A binder for the RimJ/RimL family protein N-acetyltransferase from Actinomycetes faced a chemically mixed site. Tryptophans, prolines and aliphatic side chains lay among acidic groups and exposed backbone, spread over strands, loops and helices. The problem was to cover the nonpolar surface while giving partners to any polar groups shut away from water.

Target sequence: MPLPYADAVITPGLRFRTLTETDAPLLVEATATETAPALWGPNPPGPYTLADAATALREWSDEQVSFGLLDGDRLLATFGLMAEAEICYWTPPPHRGNGYAVTGLRFLARWSLEQAGLGRTWLEIQPGNEPSLRVAERAGFRFDHLAAGHCPIWEDGRLTGARHDCLIYVSSGSRTTSSPGAEPY

Starting minibinder, 67 residues: MSLKERIEELKEIAKDDPELSEKVEELEEILSSDSPKIRNFNEKNPDAVVSPRELFRIIYKILFGGF

Predicted complex (target, then binder):
Amino acid sequence: MPLPYADAVITPGLRFRTLTETDAPLLVEATATETAPALWGPNPPGPYTLADAATALREWSDEQVSFGLLDGDRLLATFGLMAEAEICYWTPPPHRGNGYAVTGLRFLARWSLEQAGLGRTWLEIQPGNEPSLRVAERAGFRFDHLAAGHCPIWEDGRLTGARHDCLIYVSSGSRTTSSPGAEPY
Amino acid sequence: MSLKERIEELKEIAKDDPELSEKVEELEEILSSDSPKIRNFNEKNPDAVVSPRELFRIIYKILFGGF
């Protein structure tokens, strides 16, 4: 079943919405300065060509829906939600350190429960990826379990055939783990 | 053997499972895209031994960064 379209103003000047193929130019711009090699995956996320961006944002069965946190027409962070409720995310280098990943993850996790009918969402994080662990915790995800031997090991963009453990963090949208007040979203 | 040649094997594996067959068809479209990122993955991983579902997930994570 296809996921509903998201479009919400988080605060004035900060919008969270579904991305479609027509947003490909925004993704090209957002990835233009990313040249660092990937530490936790096969290749760096950018820079993208328009063909890369169009492929990434094309609707593929109900396997993945993409979202953006935007300031006007500028992508501050991107998020993906796969059909099994796995979330992945990326923040362009100029926008890192501003809490945009945390902001978007909090909204997407709540939206997934309340609007998409998902009982939970989850993150797969490699051990030692401290920035991602901090984002997950600040966004209200909690460590659930270690997935033994689940994550492929990459060397210079190649699958080695070997695997390592990865950490699974989960959000169920419960209020029992947060402050007594209701969140505005 | 390239991942495109592997697609033909995957189609045969999936032929009696309609859901899996649909995913293999989408993998074929992705692998045929003009994306330099997908081309680079194909060139570096000609012999990857992964299931269709795992390959699909890997390709999406390559495209979406996952950090």

All structures were predicted, and the binding outcomes were computed from them rather than measured.

The starting binder met the target through its second, third and fourth helices and the adjoining loops. Each design added mutations to the best binder so far, called the parent sequence.

## Design 1: Lys61Asn + Phe67Val

Lys61Asn + Phe67Val was predicted to be very harmful, and the parent sequence stood. In the binder's fourth helix, Lys61 had lain against target Met82 and formed salt bridges with Glu86 and Glu124, while the binder's terminal Phe67 had hydrogen-bonded through its backbone to target Tyr89 and Ser132. The mutant could not be placed reliably. A short, neutral asparagine probably could not serve both carboxylates, although the mutations were not tested separately.

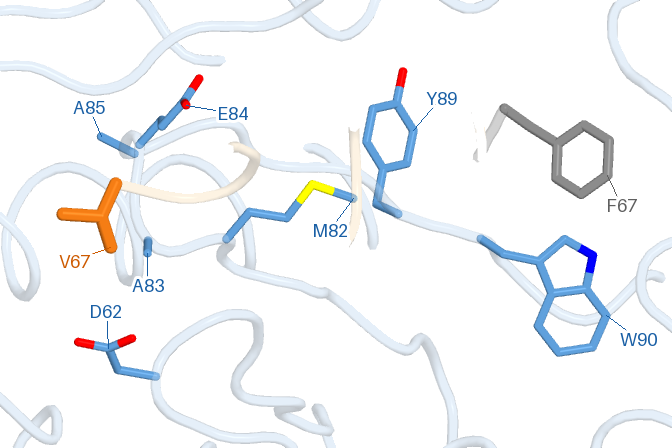
Phe67Val is shown near target Met82, Tyr89 and Trp90, with the old side chain gray, the new one orange and target residues blue. Only one of the repeated predictions is pictured each time, with dashes for its possible hydrogen bonds; the text follows the consensus of the predictions, so the two can differ.

## Design 2: Asp34Tyr + Tyr60Glu

The prediction for Asp34Tyr + Tyr60Glu was strongly harmful. Binder Asp34, in a loop, had only grazed target Ala51, whereas Tyr60 on the fourth helix had rested against target Trp60, Glu63 and Gln64. No dependable complex emerged, plausibly because an aromatic ring had become a negative charge beside a target glutamate.

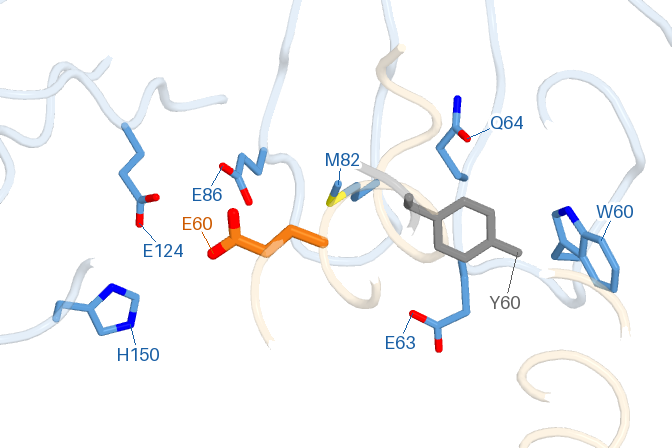
Tyr60Glu is shown with target Trp60, Glu63, Gln64 and Met82.

## Design 3: Pro36Val + Phe64Tyr

Pro36Val + Phe64Tyr was predicted to do severe harm. Pro36, opening the binder's third helix, had touched target Thr49 and Asp52, and binder Phe64 had met target Gln64, Ser66 and Cys88. Losing proline's rigidity or burying a new hydroxyl might have been costly, but the model was too uncertain to distinguish these explanations.

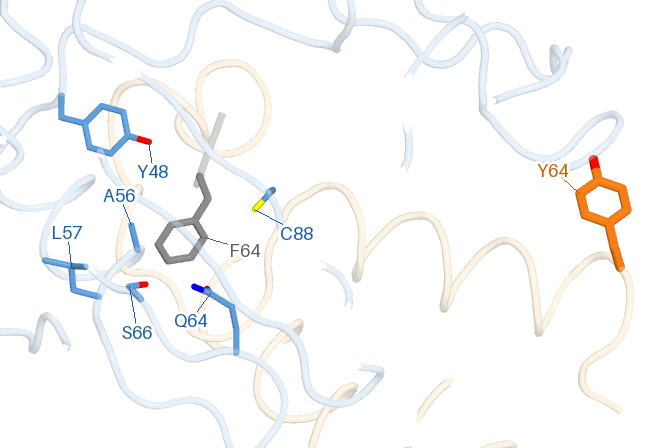
Phe64Tyr appears among target Tyr48, Gln64, Ser66 and Cys88.

## Design 4: Ile13Glu + Ala48Ile

Ile13Glu + Ala48Ile was predicted to be helpful, and both mutations entered the parent sequence. In a binder loop, Ala48 had scarcely reached target Leu159, but the larger isoleucine packed against it. Binder Phe41 and Ile58 gave up contact with that leucine, while binder Phe56 and Ile59 gained contact with target Trp60. The aliphatic pairing offered a likely explanation, although position 13 in the first helix, with no steady target contact before or after, could have contributed indirectly.

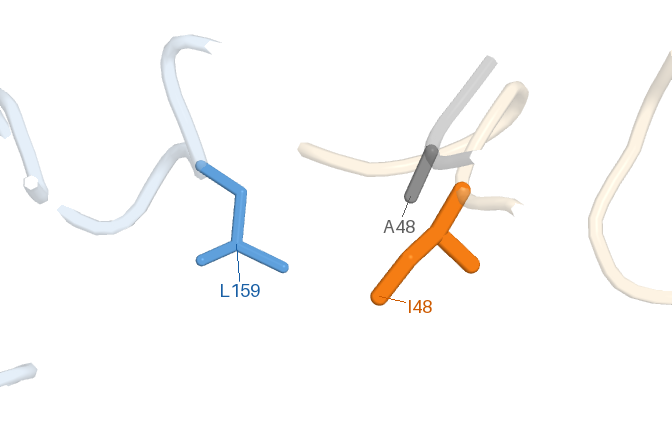
Ala48Ile is shown beside target Leu159.

## Design 5: Ser35Gln + Arg53Tyr

Ser35Gln + Arg53Tyr was computed to be highly harmful and was dropped. The binder's loop residue Ser35 had touched and hydrogen-bonded to target Asp52, while Arg53 on its fourth helix had merely brushed target Glu63, Ala83 and Glu84. The mutant found no convincing placement. Glutamine may have been too long to reproduce serine's close bond.

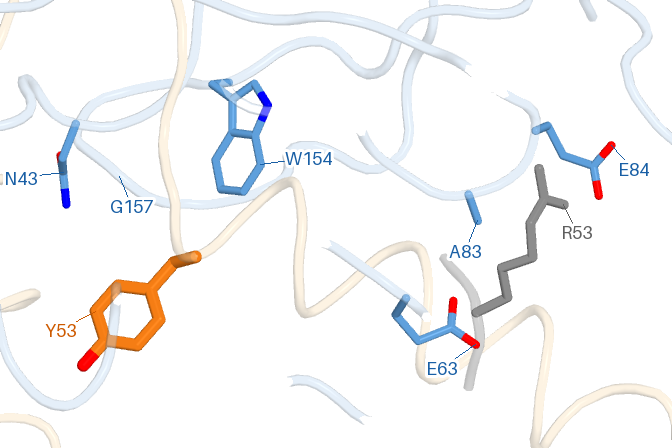
Arg53Tyr is drawn with target Glu63, Ala83 and Glu84.

## Design 6: Asp34Trp + Leu63Asp

A large harmful effect was predicted for Asp34Trp + Leu63Asp. Binder Asp34 had been marginal, but Leu63 on the fourth helix had covered target Thr55, Ala56 and Trp60, its backbone bonding to target Tyr48. No reliable arrangement resulted. Desolvating a carboxylate against that largely nonpolar patch was a probable penalty, though the bulky tryptophan may also have interfered.

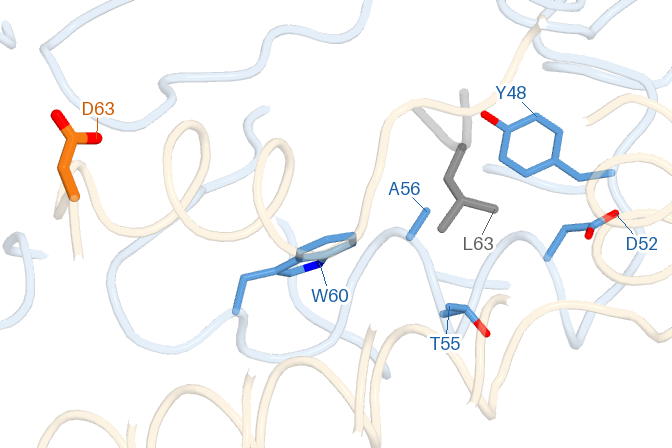
Leu63Asp is shown with target Tyr48, Thr55, Ala56 and Trp60.

## Design 7: Phe56Met + Phe64Met

The pair Phe56Met + Phe64Met was predicted to be helpful and was carried forward. On the binder's fourth helix, position 56 kept target Trp60 but released Glu63. Position 64 retained target Ser66 and its backbone bond to Tyr48, while leaving Leu57, Thr78, Phe79 and Gly80. Nearby, binder Tyr60 gained a hydrogen bond to the backbone of target Val65. The reduced packing did not explain the improvement, but flexible methionines may have let the tyrosine settle more favorably.

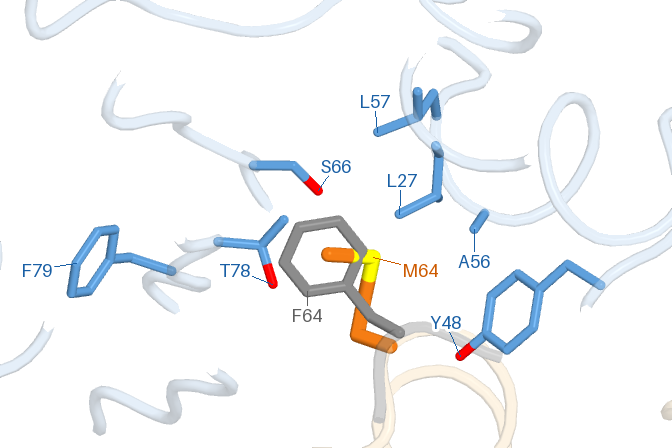
Phe64Met appears with target Tyr48, Leu57, Ser66, Thr78 and Phe79.

## Design 8: Ile30Met + Tyr60Phe

Ile30Met + Tyr60Phe came out as harmful in the prediction and was not kept. Without its hydroxyl, binder residue 60 lost hydrogen bonds to target Ser66 and the Val65 backbone, and it also left target Trp60 and Cys88. On the binder's second helix, Met30 kept target Trp60 but lost isoleucine's contact with Arg58. Either loss could have mattered.

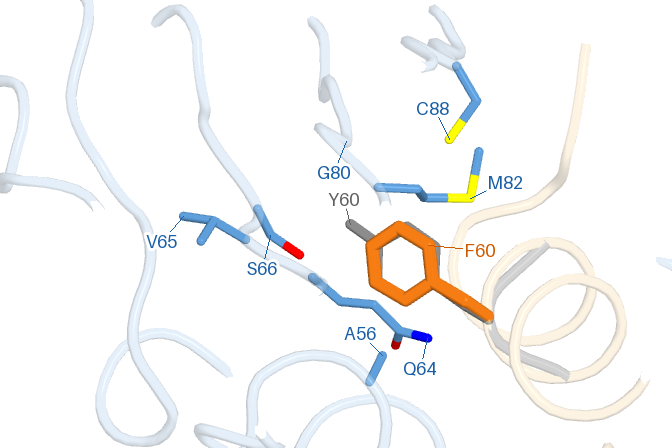
Tyr60Phe is shown with target Gln64, Val65, Ser66 and Cys88.

## Design 9: Glu29Trp + Ile30Asp

Glu29Trp + Ile30Asp was predicted to be severely harmful. These second-helix neighbors had shared target Arg58: binder Glu29 paired with its charge, and binder Ile30 lay against both it and target Trp60. The mutant had no trustworthy pose, suggesting that moving the acid along by one position could not replace that arrangement.

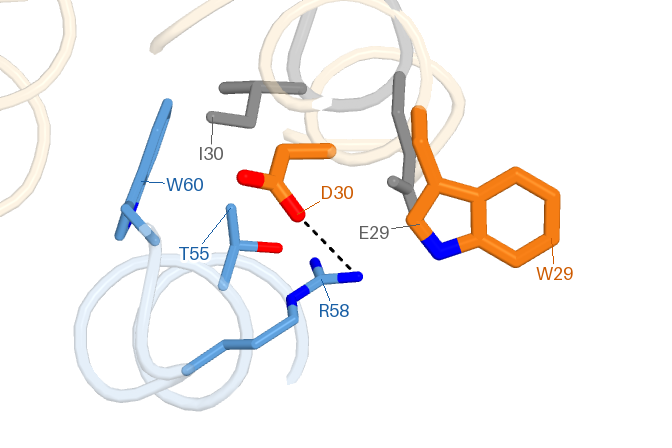
Glu29Trp + Ile30Asp is drawn beside target Thr55, Arg58 and Trp60.

## Design 10: Phe41Tyr + Lys61Tyr

Modelling marked Phe41Tyr + Lys61Tyr as very harmful. Phe41 on the binder's third helix had leaned on target Trp154, and binder Lys61 had bridged target Glu86 and Glu124. As in the first design, removal of this positive charge accompanied an ill-defined complex, consistent with an acidic patch that favored a cation. The added hydroxyl at position 41 remained another possible cause.

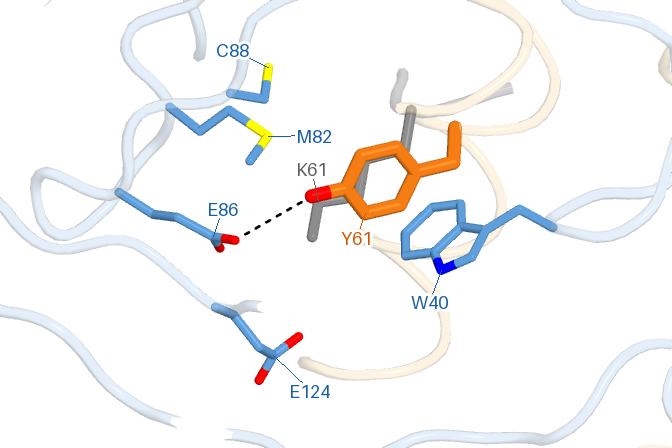
Lys61Tyr is shown among target Trp40, Met82, Glu86 and Glu124.

## Design 11: Ile30Phe + Tyr60Phe

Ile30Phe + Tyr60Phe was predicted to be strongly harmful. Binder Phe60 again lacked tyrosine's hydrogen bonds. Binder Phe30 touched target Thr55 and Trp60 but not Arg58, which also lost its salt bridge to binder Glu29. This design differed from the eighth only at position 30, so its larger setback suggested that a rigid ring fitted there less well than methionine.

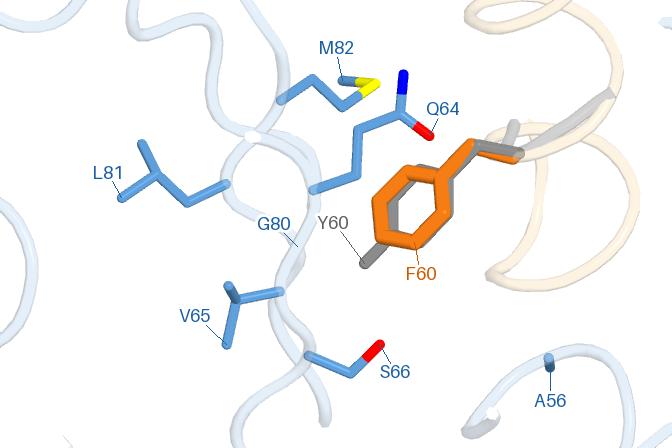
Tyr60Phe appears with target Val65, Ser66, Gly80 and Met82.

## Design 12: Lys23Gln + Ile30Lys

For Lys23Gln + Ile30Lys, the predicted effect was very harmful. The binder adopted a different pose, in which its Gln23 had no steady partner and its Lys30 took over the salt bridge that Lys23 had made with target Glu63. That ion pair apparently did not compensate for abandoning the packing on target Arg58 and Trp60.

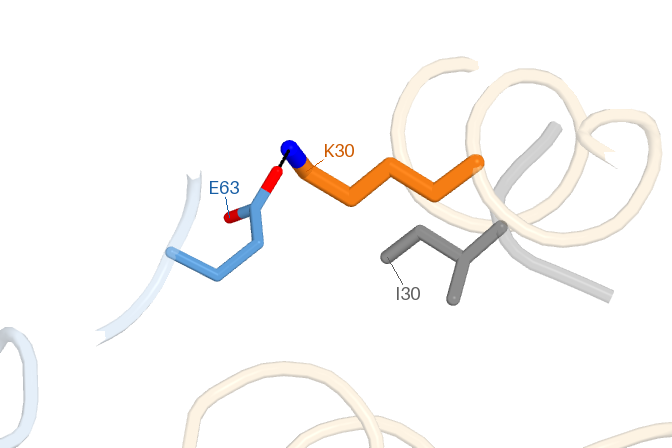
Ile30Lys is shown with target Glu63.

## Design 13: Ile30Val + Leu63Tyr

Ile30Val + Leu63Tyr was predicted to be harmful, leaving the parent sequence unchanged. Binder Val30 preserved isoleucine's partners. Binder Tyr63 kept target Tyr48, Thr55 and Ala56 but exchanged Trp60 for Asp52. Although some contacts formed elsewhere, binder Tyr60 lost its bond to target Val65, so the larger ring at position 63 may have disturbed the seating of the fourth helix.

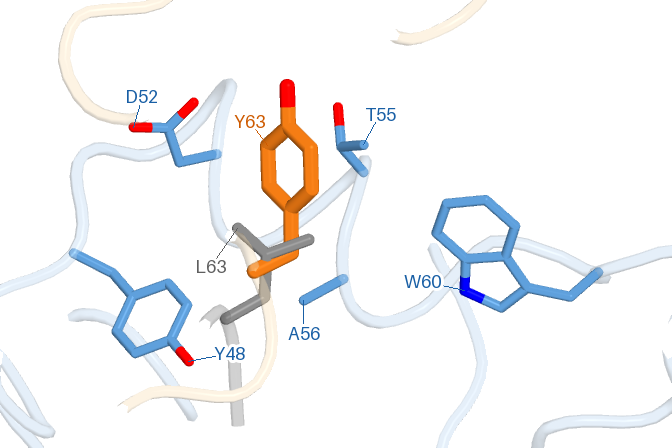
Leu63Tyr is drawn with target Asp52, Thr55, Ala56 and Trp60.

## Design 14: Lys23Asn + Ile62Met

A helpful effect was predicted for Lys23Asn + Ile62Met, which gave the new parent sequence. Binder Asn23 surrendered the salt bridge to target Glu63, and Met62 on the fourth helix lay against target Pro42, as isoleucine had. Elsewhere, binder Ser35, Ile38 and Lys44 gained packing on target Ala51, Thr55 and Arg158, respectively, while some fourth-helix contacts lapsed, including the backbone bond from binder Met64 to target Tyr48. The benefit may have come from this redistribution, since neither mutated residue gained a partner.

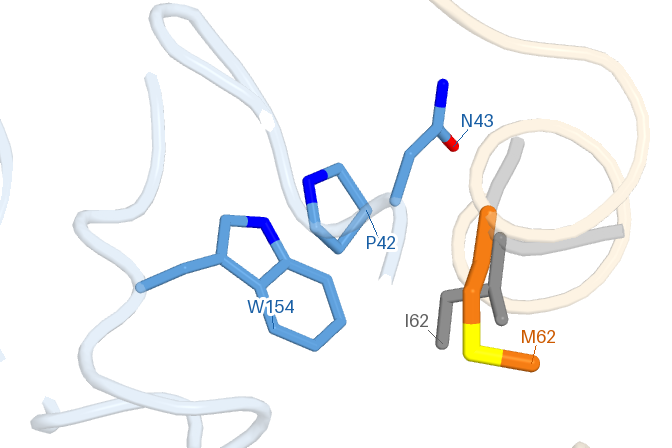
Ile62Met is shown near target Pro42, Asn43 and Trp154.

## Design 15: Lys37His + Leu63Arg

Lys37His + Leu63Arg was predicted to be highly harmful and was discarded. Lys37 on the binder's third helix had stretched across target Pro44, Tyr48 and Asp52, and binder Leu63 had covered target Thr55 and Ala56. No credible complex remained. Charges of both signs had now fared badly at position 63, hinting at a nonpolar preference, although each came with another mutation.

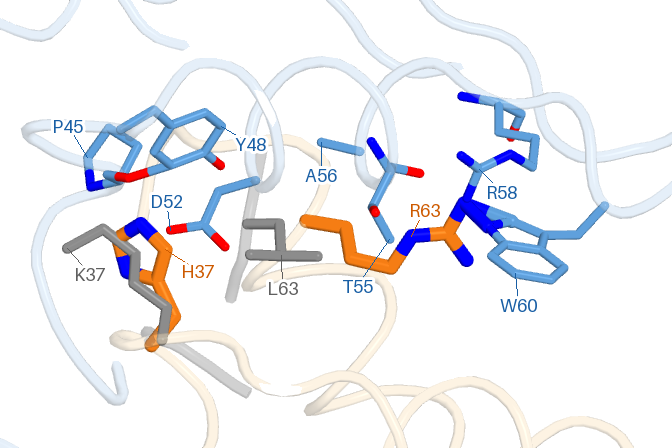
Lys37His + Leu63Arg appears with target Tyr48, Asp52, Thr55 and Ala56.

## Design 16: Phe41Met + Met62Gly

The computed effect of Phe41Met + Met62Gly was severely harmful. In a shifted pose, binder Gly62 only skimmed target Pro42, and binder residue 41 moved from target Trp154 onto that proline. Binder Ile58 also lost contact with target Leu159. Glycine removed a packing side chain and may have loosened the helix as well.

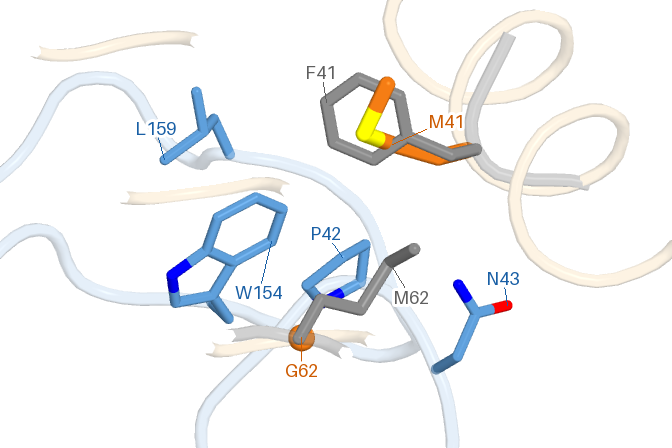
Phe41Met + Met62Gly is shown with target Pro42, Trp154 and Leu159.

## Design 17: Lys61His + Met64Trp

Lys61His + Met64Trp was predicted to be very harmful. Binder His61 offered a hydrogen bond to target Glu86 in place of lysine's salt bridges, while binder residue 64 left target Ala56 and Leu57 for Gln64. The binder shifted, and its Glu26 lost bonds to target Arg58 and Ser61. Mostly neutral histidine was probably a poor substitute for lysine, and tryptophan may have been too large for methionine's space.

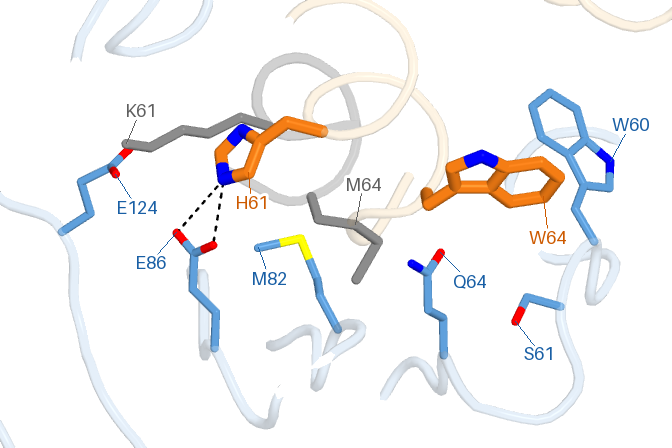
Lys61His + Met64Trp is drawn with target Gln64, Met82, Glu86 and Glu124.

## Design 18: Ile30Tyr + Ile48Glu

Great harm was predicted from Ile30Tyr + Ile48Glu, and the parent sequence was retained. The binder lay differently, with its Tyr30 meeting target Leu146 and hydrogen-bonding to Asp165 instead of packing on Arg58 and Trp60. Binder Glu48 had no lasting contact where isoleucine had met target Leu159. Both mutations brought polar groups to packing positions, which plausibly disfavored the earlier pose.

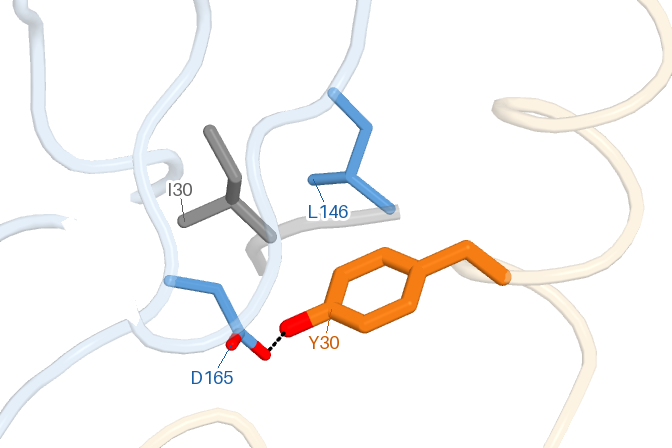
Ile30Tyr is shown with target Leu146 and Asp165.

## The resulting binder

Design 14 was the best overall and was predicted to bind far better than the start. It carried Ile13Glu + Lys23Asn + Ala48Ile + Phe56Met + Ile62Met + Phe64Met.

Final sequence: MSLKERIEELKEEAKDDPELSENVEELEEILSSDSPKIRNFNEKNPDIVVSPRELMRIIYKMLMGGF

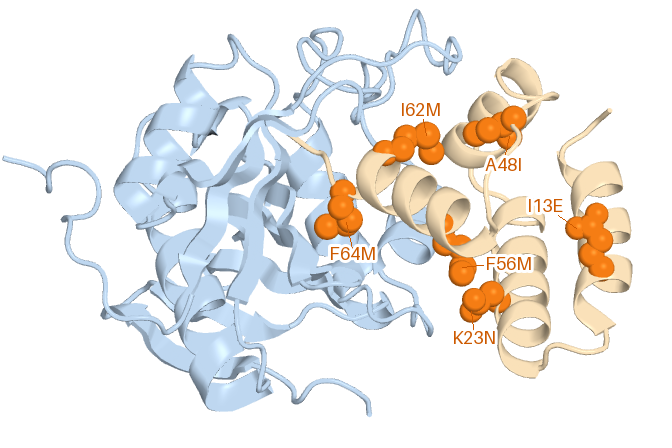
The whole final complex is shown with the target pale blue, the binder pale orange and the side chains that differ from the start as orange spheres.

Because mutations always came in pairs, preferences at single positions remained inferences. On the binder's fourth helix, the predictions favored cations, Arg57 and Lys61, facing target Glu86 and Glu124, and a tyrosine at 60 bonding to target Val65 and Ser66. Around these they favored nonpolar side chains: leucine at 63 against target Thr55 and Ala56, and flexible methionines at 56, 62 and 64.

On the second helix, the favored arrangement placed binder Ile30 on target Arg58 and Trp60, with binder Glu26 and Glu29 pairing with the arginine. The salt bridge from position 23 was dispensable. Binder Ser35 and Lys37 held target Asp52, while an aromatic Phe41 and aliphatic Ile48 and Ile58 on the binder covered target Trp154 and Leu159.

The predictions disfavored designs that removed the charge at binder position 61 or the tyrosine at 60, put a charge or an aromatic ring at 30 or 63, reduced 62 to glycine, or placed tyrosine or tryptophan at 64.